Client: The target is an archaeal cytochrome oxidase subunit II copper A binding domain-containing protein.

Target sequence: MAIILSSVAFESFQAIALYNSKLNDPNAIHVSVTAQRFSWSFNCTSGCGVAGVLTVPHNTTVILDITSIDVFHSFGIPALRVKADAIPGRTNTIWFSAPVGTYRIQCYELCGNGHAFMIAKLNVV

Starting minibinder: SSYEIKQVSEEEAKELPKGKVLYEITDTLTPTFKDDDGEYTRTLESTVIYDKDGNIYVRNKSTIYDKDGNIVSEKEKFLVFKKQ

Here is the predicted structure of the unmutated complex.
Amino acid sequence: MAIILSSVAFESFQAIALYNSKLNDPNAIHVSVTAQRFSWSFNCTSGCGVAGVLTVPHNTTVILDITSIDVFHSFGIPALRVKADAIPGRTNTIWFSAPVGTYRIQCYELCGNGHAFMIAKLNVV
Amino acid sequence: SSYEIKQVSEEEAKELPKGKVLYEITDTLTPTFKDDDGEYTRTLESTVIYDKDGNIYVRNKSTIYDKDGNIVSEKEKFLVFKKQ
């Protein structure tokens, strides 16, 4: 019993340490993600996004700072199992890394009539 | 490895290296979204060039059409991911 509880605590500590390690990666690309009905905006210092396309290099830590300017949305990249809420007045920070490919970005939260059309593309190069 | 990311103008993109092209990836995404003026369609096209030094050159083109098929917006962006 005690060994099982210690194992769960150890795994949780490892997950937090990995998360912090990735957020401190000096080679990471930082992207601000802003949700609004009914689109995603991507901004990084060097202009990595244009009208619904986020372009990042492969095998690189991408840090997403995700928020909304209107209602609750949920940012998602299903193929990478990436999900984070986009909440007005709050920033949620997540990370991912991916191999070369194109990936669908979508909204996981009902946000109005155009919810199903809130689609963007992740282009990993 | 890390990359330095630079958005370049179309004029600067014409002077990018014409070295060996390793891959060219073109993708079209046609999302539909609604607003007060009706439904719009967006096509997204990416052309990617890898050089022998590991630099990545990307042309992203986004075109938005109205419900009648007229172009409402057309934008191109050129990015260079320079290997460090």
């Amino acid at each position: 019993m005690a060994i099982i509880l210690s194992s769960v605590a150890f795994e949780s500590f490892q997950a937090i340490a990995l998360y912090n390690s990735k957020l401190n990666d000096p080679n990471a690309i930082h992207v601000s993600v802003t949700a609004q009905r009914f689109s995603w905006s991507f901004n990084c210092t060097s202009g990595c996004g244009v009208a619904g396309v986020l372009t990042v290099p492969h095998n690189t830590t991408v840090i997403l700072d995700i928020t909304s300017i209107d209602v609750f949305h949920s940012f998602g990249i299903p193929a990478l199992r990436v999900k984070a809420d986009a909440i007005p007045g709050r920033t949620n920070t997540i990370w991912f890394s991916a191999p070369v490919g194109t990936y669908r970005i979508q909204c996981y939260e009902l946000c109005g009539n155009g919810h199903a059309f809130m689609i963007a593309k992740l282009n990993v190069v | 490895s890390s990359y330095e990311i630079k958005q370049v103008s179309e004029e600067e993109a014409k002077e990018l290296p014409k070295g060996k092209v390793l891959y060219e990836i073109t993708d079209t995404l046609t999302p539909t979204f609604k607003d007060d003026d009706g439904e719009y369609t967006r096509t997204l096209e990416s052309t990617v060039i890898y050089d022998k030094d590991g630099n990545i050159y990307v042309r992203n083109k986004s075109t938005i059409y109205d419900k009648d098929g007229n172009i409402v917006s057309e934008k191109e962006k050129f990015l260079v991911f320079k290997k460090q």

Consultant: All structures and binding effects here are computed estimates, with no experimental test behind them.

Client: Does the first candidate, with binder substitutions R42L and N60L, strengthen the hold on the target?

Consultant: No, predicted binding gets weaker, so the starting design stays. R42 hydrogen-bonds to the backbone of target A51 and I119, and N60 to target T55. Leucine side chains cannot make those bonds, which may be why this candidate has no reliable docked position.

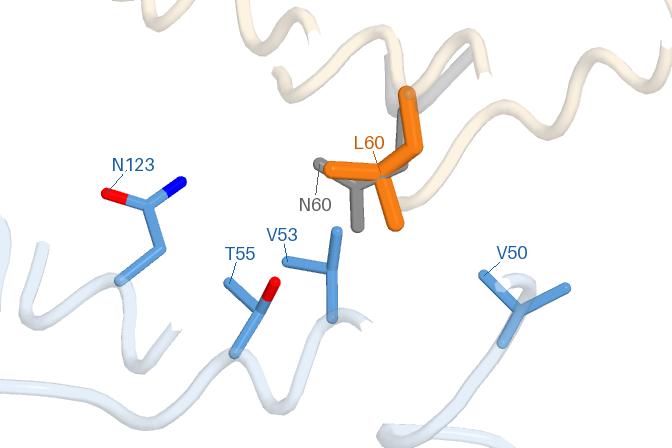
N60L near target V50, V53, T55 and N123, with the old side chain gray, the new one orange and target residues blue. These views use one predicted model apiece and draw its polar contacts as dashes; only those that persist from model to model count as bonds in the text.

Client: Do P31Q, R42I and S62N reduce binding?

Consultant: No, they greatly increase predicted binding, making this the best design so far. Q31 keeps proline's contact with target I119, reaches F117 and hydrogen-bonds to R104. I42 trades arginine's backbone bonds for nonpolar contact with target I119. N62 hydrogen-bonds to the backbone of target A51, which the shorter serine only grazes. Any of the three could contribute.

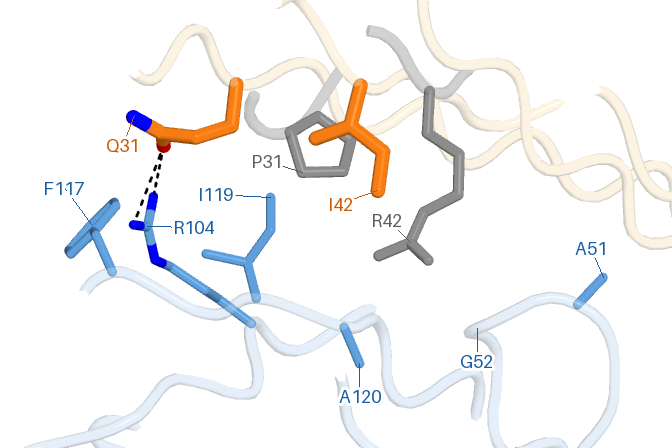
R42I and P31Q with target A51, R104, F117 and I119.

Client: Weaker or stronger: that design with K75E?

Consultant: Stronger in the prediction, and it carries forward. K75 hardly reaches target A51, whereas E75 rests against it, as binder K77 now does too. Perhaps replacing a positive charge with a negative one helps that nearby lysine settle.

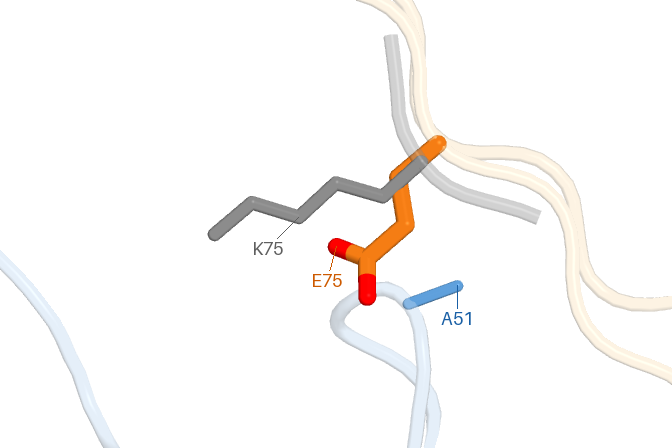
K75E beside target A51.

Client: Does restoring arginine with I42R tighten the hold?

Consultant: No, predicted binding stays roughly where it was, and I42 remains. Arginine exchanges the contact with target I119 for a hydrogen bond to the backbone of target F38. This suggests that the earlier large gain does not depend mainly on isoleucine.

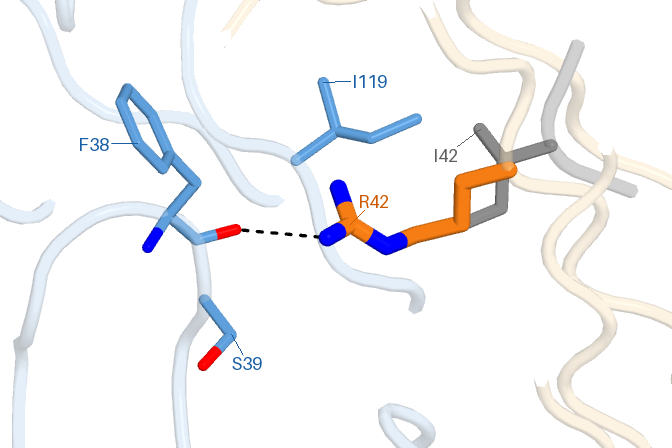
I42R with target F38, S39 and I119.

Client: Do I42H and L44G reduce binding?

Consultant: Yes, predicted binding falls sharply, and no dependable arrangement emerges. In the best design so far, I42 touches target I119, and L44 lies against target A120 and K121. Histidine is more polar, while glycine removes a side chain and can loosen a strand, so the pair probably undermines this nonpolar patch.

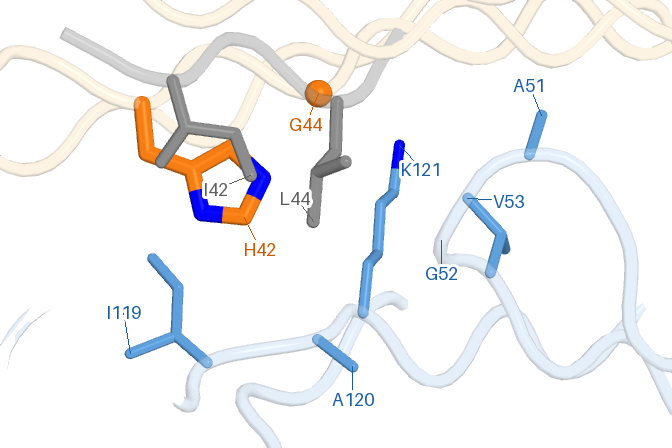
L44G and I42H near target V53, I119, A120 and K121.

Client: Weaker or stronger: the binder with S46A and V48T?

Consultant: Stronger as modeled, and this becomes the best design so far. Binder position 46 gives up a hydrogen bond to target K121 and sits against N123. Position 48 swaps contact with target V125 for a hydrogen bond to N123. A small side chain beside a hydroxyl seems to suit that asparagine, even though binder N60 loses its bond to target T55.

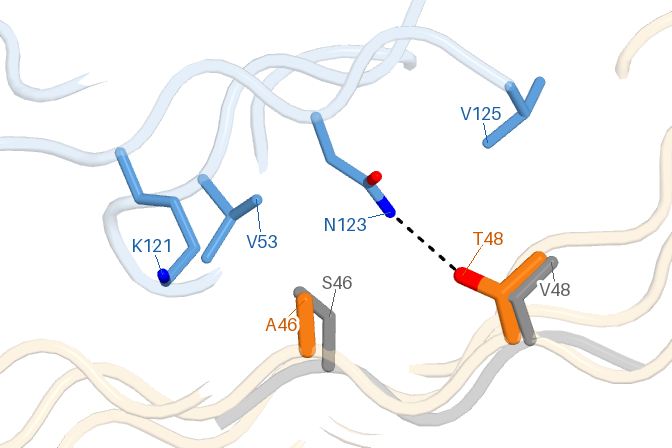
S46A and V48T with target K121, N123 and V125.

Client: Do D36Q and L44W strengthen binding?

Consultant: No, expected binding gets much weaker, and the candidate cannot be placed with confidence. Binder D36 is in a loop without lasting target contact, while L44 nestles against target I119, A120 and K121. Tryptophan's bulk is the likelier problem, though its effect is not isolated.

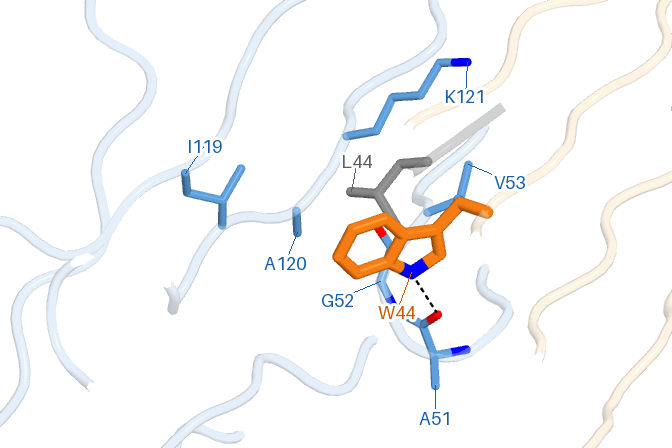
L44W among target V53, I119, A120 and K121.

Client: Do D35F, K77R and F81Y reduce binding?

Consultant: Yes, the predicted loss is large. F35 meets target F38, where aspartate only skims G114. R77 keeps target V50 but leaves A51 for G47 and a bond to the G49 backbone. Y81 keeps target T55 and P57, adding V125 and a bond to the T55 backbone. Meanwhile, binder Y3, E75 and L79 lose target P57, A51 and V50, respectively. Those losses may outweigh the additions, but no single substitution can be blamed.

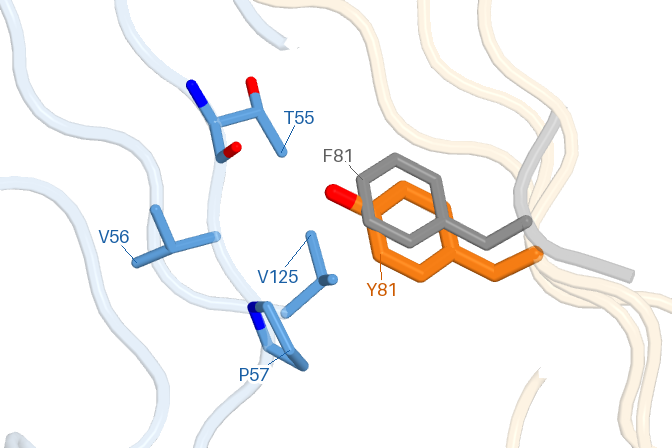
F81Y with target T55, V56, P57 and V125.

Client: Weaker or stronger: the binder with F81T alone?

Consultant: Much weaker, by prediction. The F81 ring lies against target T55 and P57, whereas threonine makes no sustained contact. Binder I5 also parts from target S46. Threonine appears too short to cover this surface.

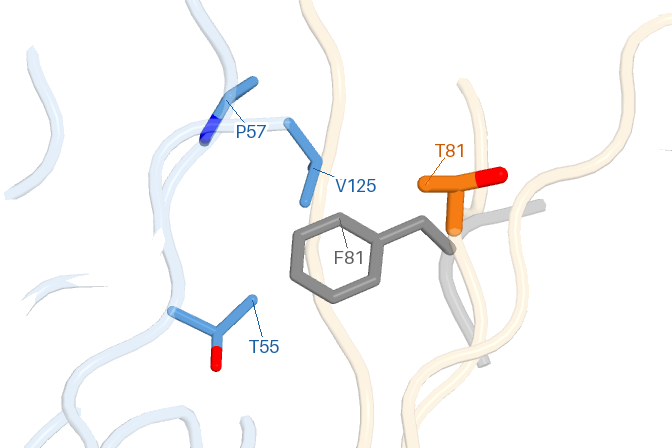
F81T near target T55, P57 and V125.

Client: Do D35T, L44A and E75D improve the hold?

Consultant: No, computed binding is far weaker, and the binder shifts. A44 leaves target I119, A120 and K121 and bonds through its backbone to target R37. T35 meets target G89, and the shorter D75 loses target A51. Binder L29 and Q31 both lose target R104. Trimming the side chains at 44 and 75 may remove support for the original placement.

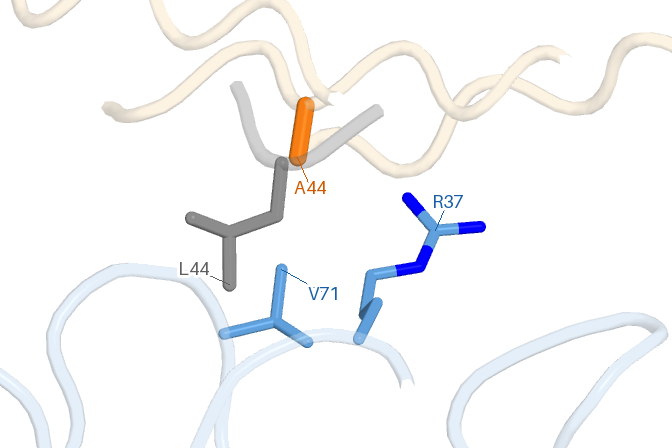
L44A near target R37 and V71, with the old binder laid onto the new pose.

Client: Do A46T, N62S and E75K reduce binding?

Consultant: Yes, modeled binding drops steeply. T46 keeps target N123 and adds a hydrogen bond to K121, while S62 still touches target A51 and bonds to its backbone. However, K75 only brushes the target, binder K77 loses target A51, and binder L44 loses target I119. Undoing the favorable K75E plausibly accounts for part of the drop.

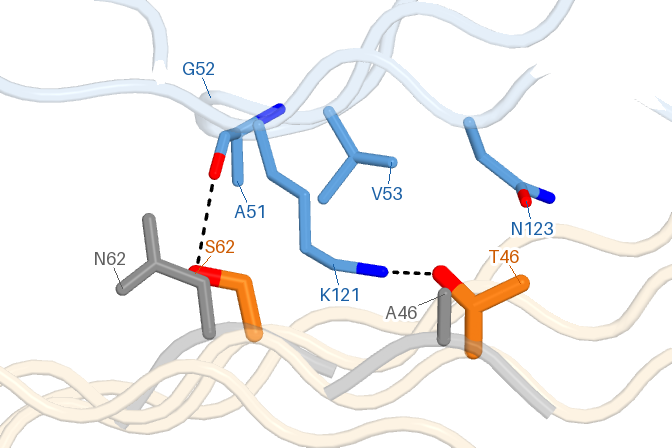
A46T and N62S with target A51, K121 and N123.

Client: Weaker or stronger: the candidate with F33V, D36S and L44F?

Consultant: Far weaker in the prediction. V33 retains target F117 and adds A116, while binder position 36 still has no steady partner. F44 keeps leucine's contacts and adds target G52 and V53, but binder I42 loses target I119 and binder A46 loses target N123. The ring may gain its contacts at its neighbors' expense.

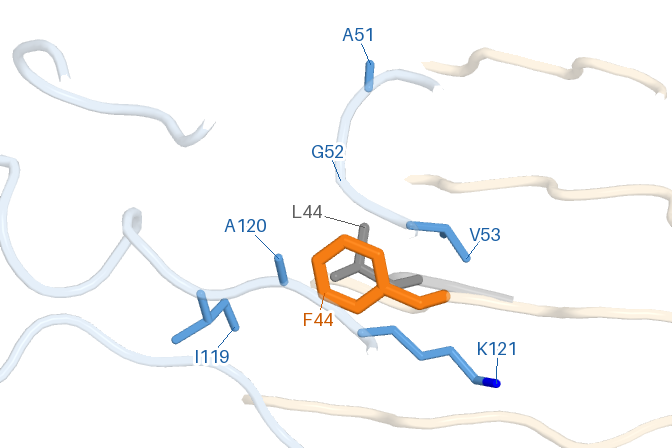
L44F among target G52, V53, I119, A120 and K121.

Client: Do D27Q, Q31Y and L44Q strengthen binding?

Consultant: No, predicted binding is much weaker, with no trustworthy placement. D27Q removes the charge that pairs with target K121, Q31Y replaces the amide bonded to target R104, and L44Q puts a polar group where leucine meets target I119 and A120. Each could be costly.

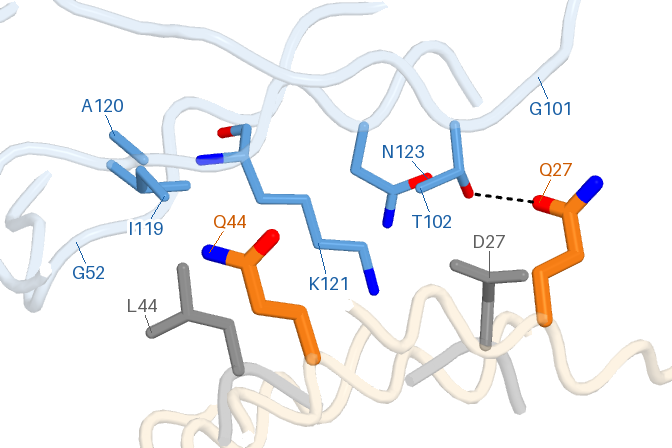
L44Q and D27Q near target T102, I119, A120 and K121.

Client: Does D27Q by itself reduce binding?

Consultant: Yes, it greatly reduces predicted binding and again leaves the placement uncertain. D27 hydrogen-bonds to target T102 and forms a salt bridge with target K121. Glutamine can still hydrogen-bond, but it is neutral and longer, so aspartate's charge, its reach or both appear important.

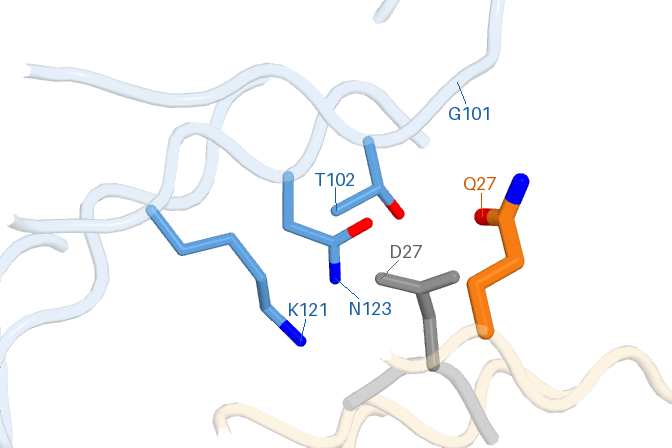
D27Q with target G101, T102, K121 and N123.

Client: Weaker or stronger: the binder with D36S and I56F?

Consultant: Much weaker, as computed. Neither residue at binder position 36 holds a target contact, and F56 touches target V125 as isoleucine does. Binder Y50 gains target V125, while binder K77 loses target A51. These modest changes do not explain so large a loss.

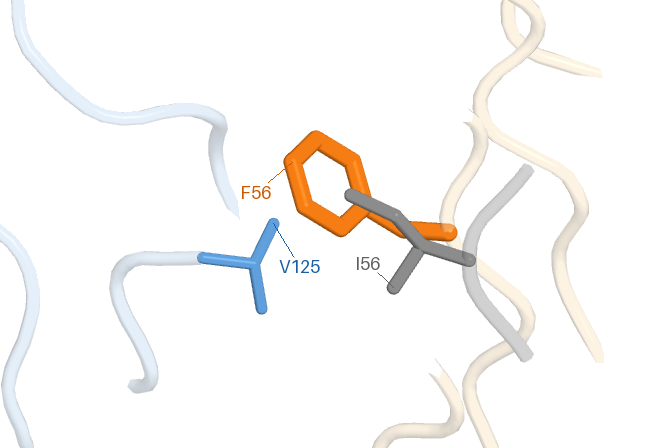
I56F beside target V125.

Client: Do T48V and E75K strengthen the hold?

Consultant: No, predicted binding gets far weaker, with no convincing docked structure. Valine resembles threonine in shape but lacks the hydroxyl that bonds to target N123, and lysine reverses the charge beside target A51. Both undo substitutions from earlier gains, so both may contribute.

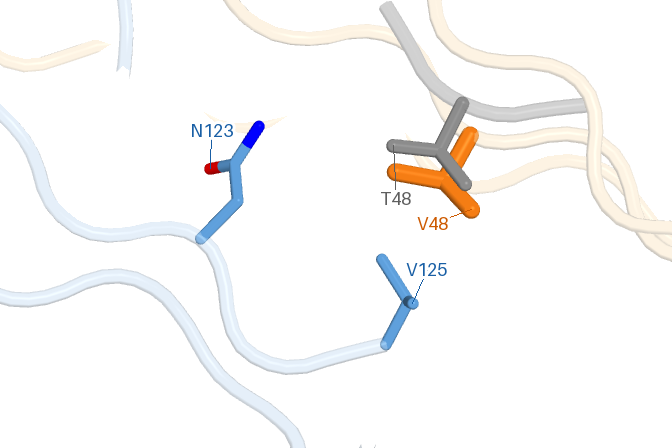
T48V with target N123 and V125.

Client: Which design is best overall?

Consultant: The sixth candidate, carrying P31Q, R42I, S46A, V48T, S62N and K75E. It has a confidently modeled interface and is predicted to bind far better than the start.

Final sequence: SSYEIKQVSEEEAKELPKGKVLYEITDTLTQTFKDDDGEYTITLEATTIYDKDGNIYVRNKNTIYDKDGNIVSEEEKFLVFKKQ

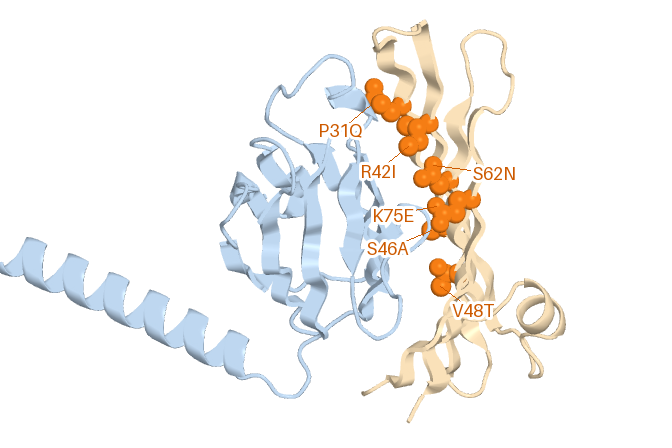
The whole final complex, with the target pale blue, the binder pale orange and side chains that differ from the start as orange spheres.

Client: What does this target want from a binder?

Consultant: The predictions favor a sheet that combines well-placed polar groups with closely fitting nonpolar ones. Single substitutions give the clearest evidence: aspartate at binder position 27 for target T102 and K121, phenylalanine at 81 for target T55 and P57, and glutamate rather than lysine at 75 beside target A51.

Grouped substitutions support binder Q31 facing target R104, N62 beside target A51, and the small A46 with hydroxyl-bearing T48 at target N123. They also favor a medium-sized nonpolar leucine at 44, against target I119, A120 and K121. Every candidate with a smaller, aromatic or polar residue there fares far worse, although each carries other changes. Binder position 42 is more forgiving, accepting isoleucine or arginine.

The predictions argue against neutralizing binder D27, shrinking F81, replacing L44 or restoring K75. They also suggest caution with bulkier side chains, whose new contacts can come with losses elsewhere in the interface.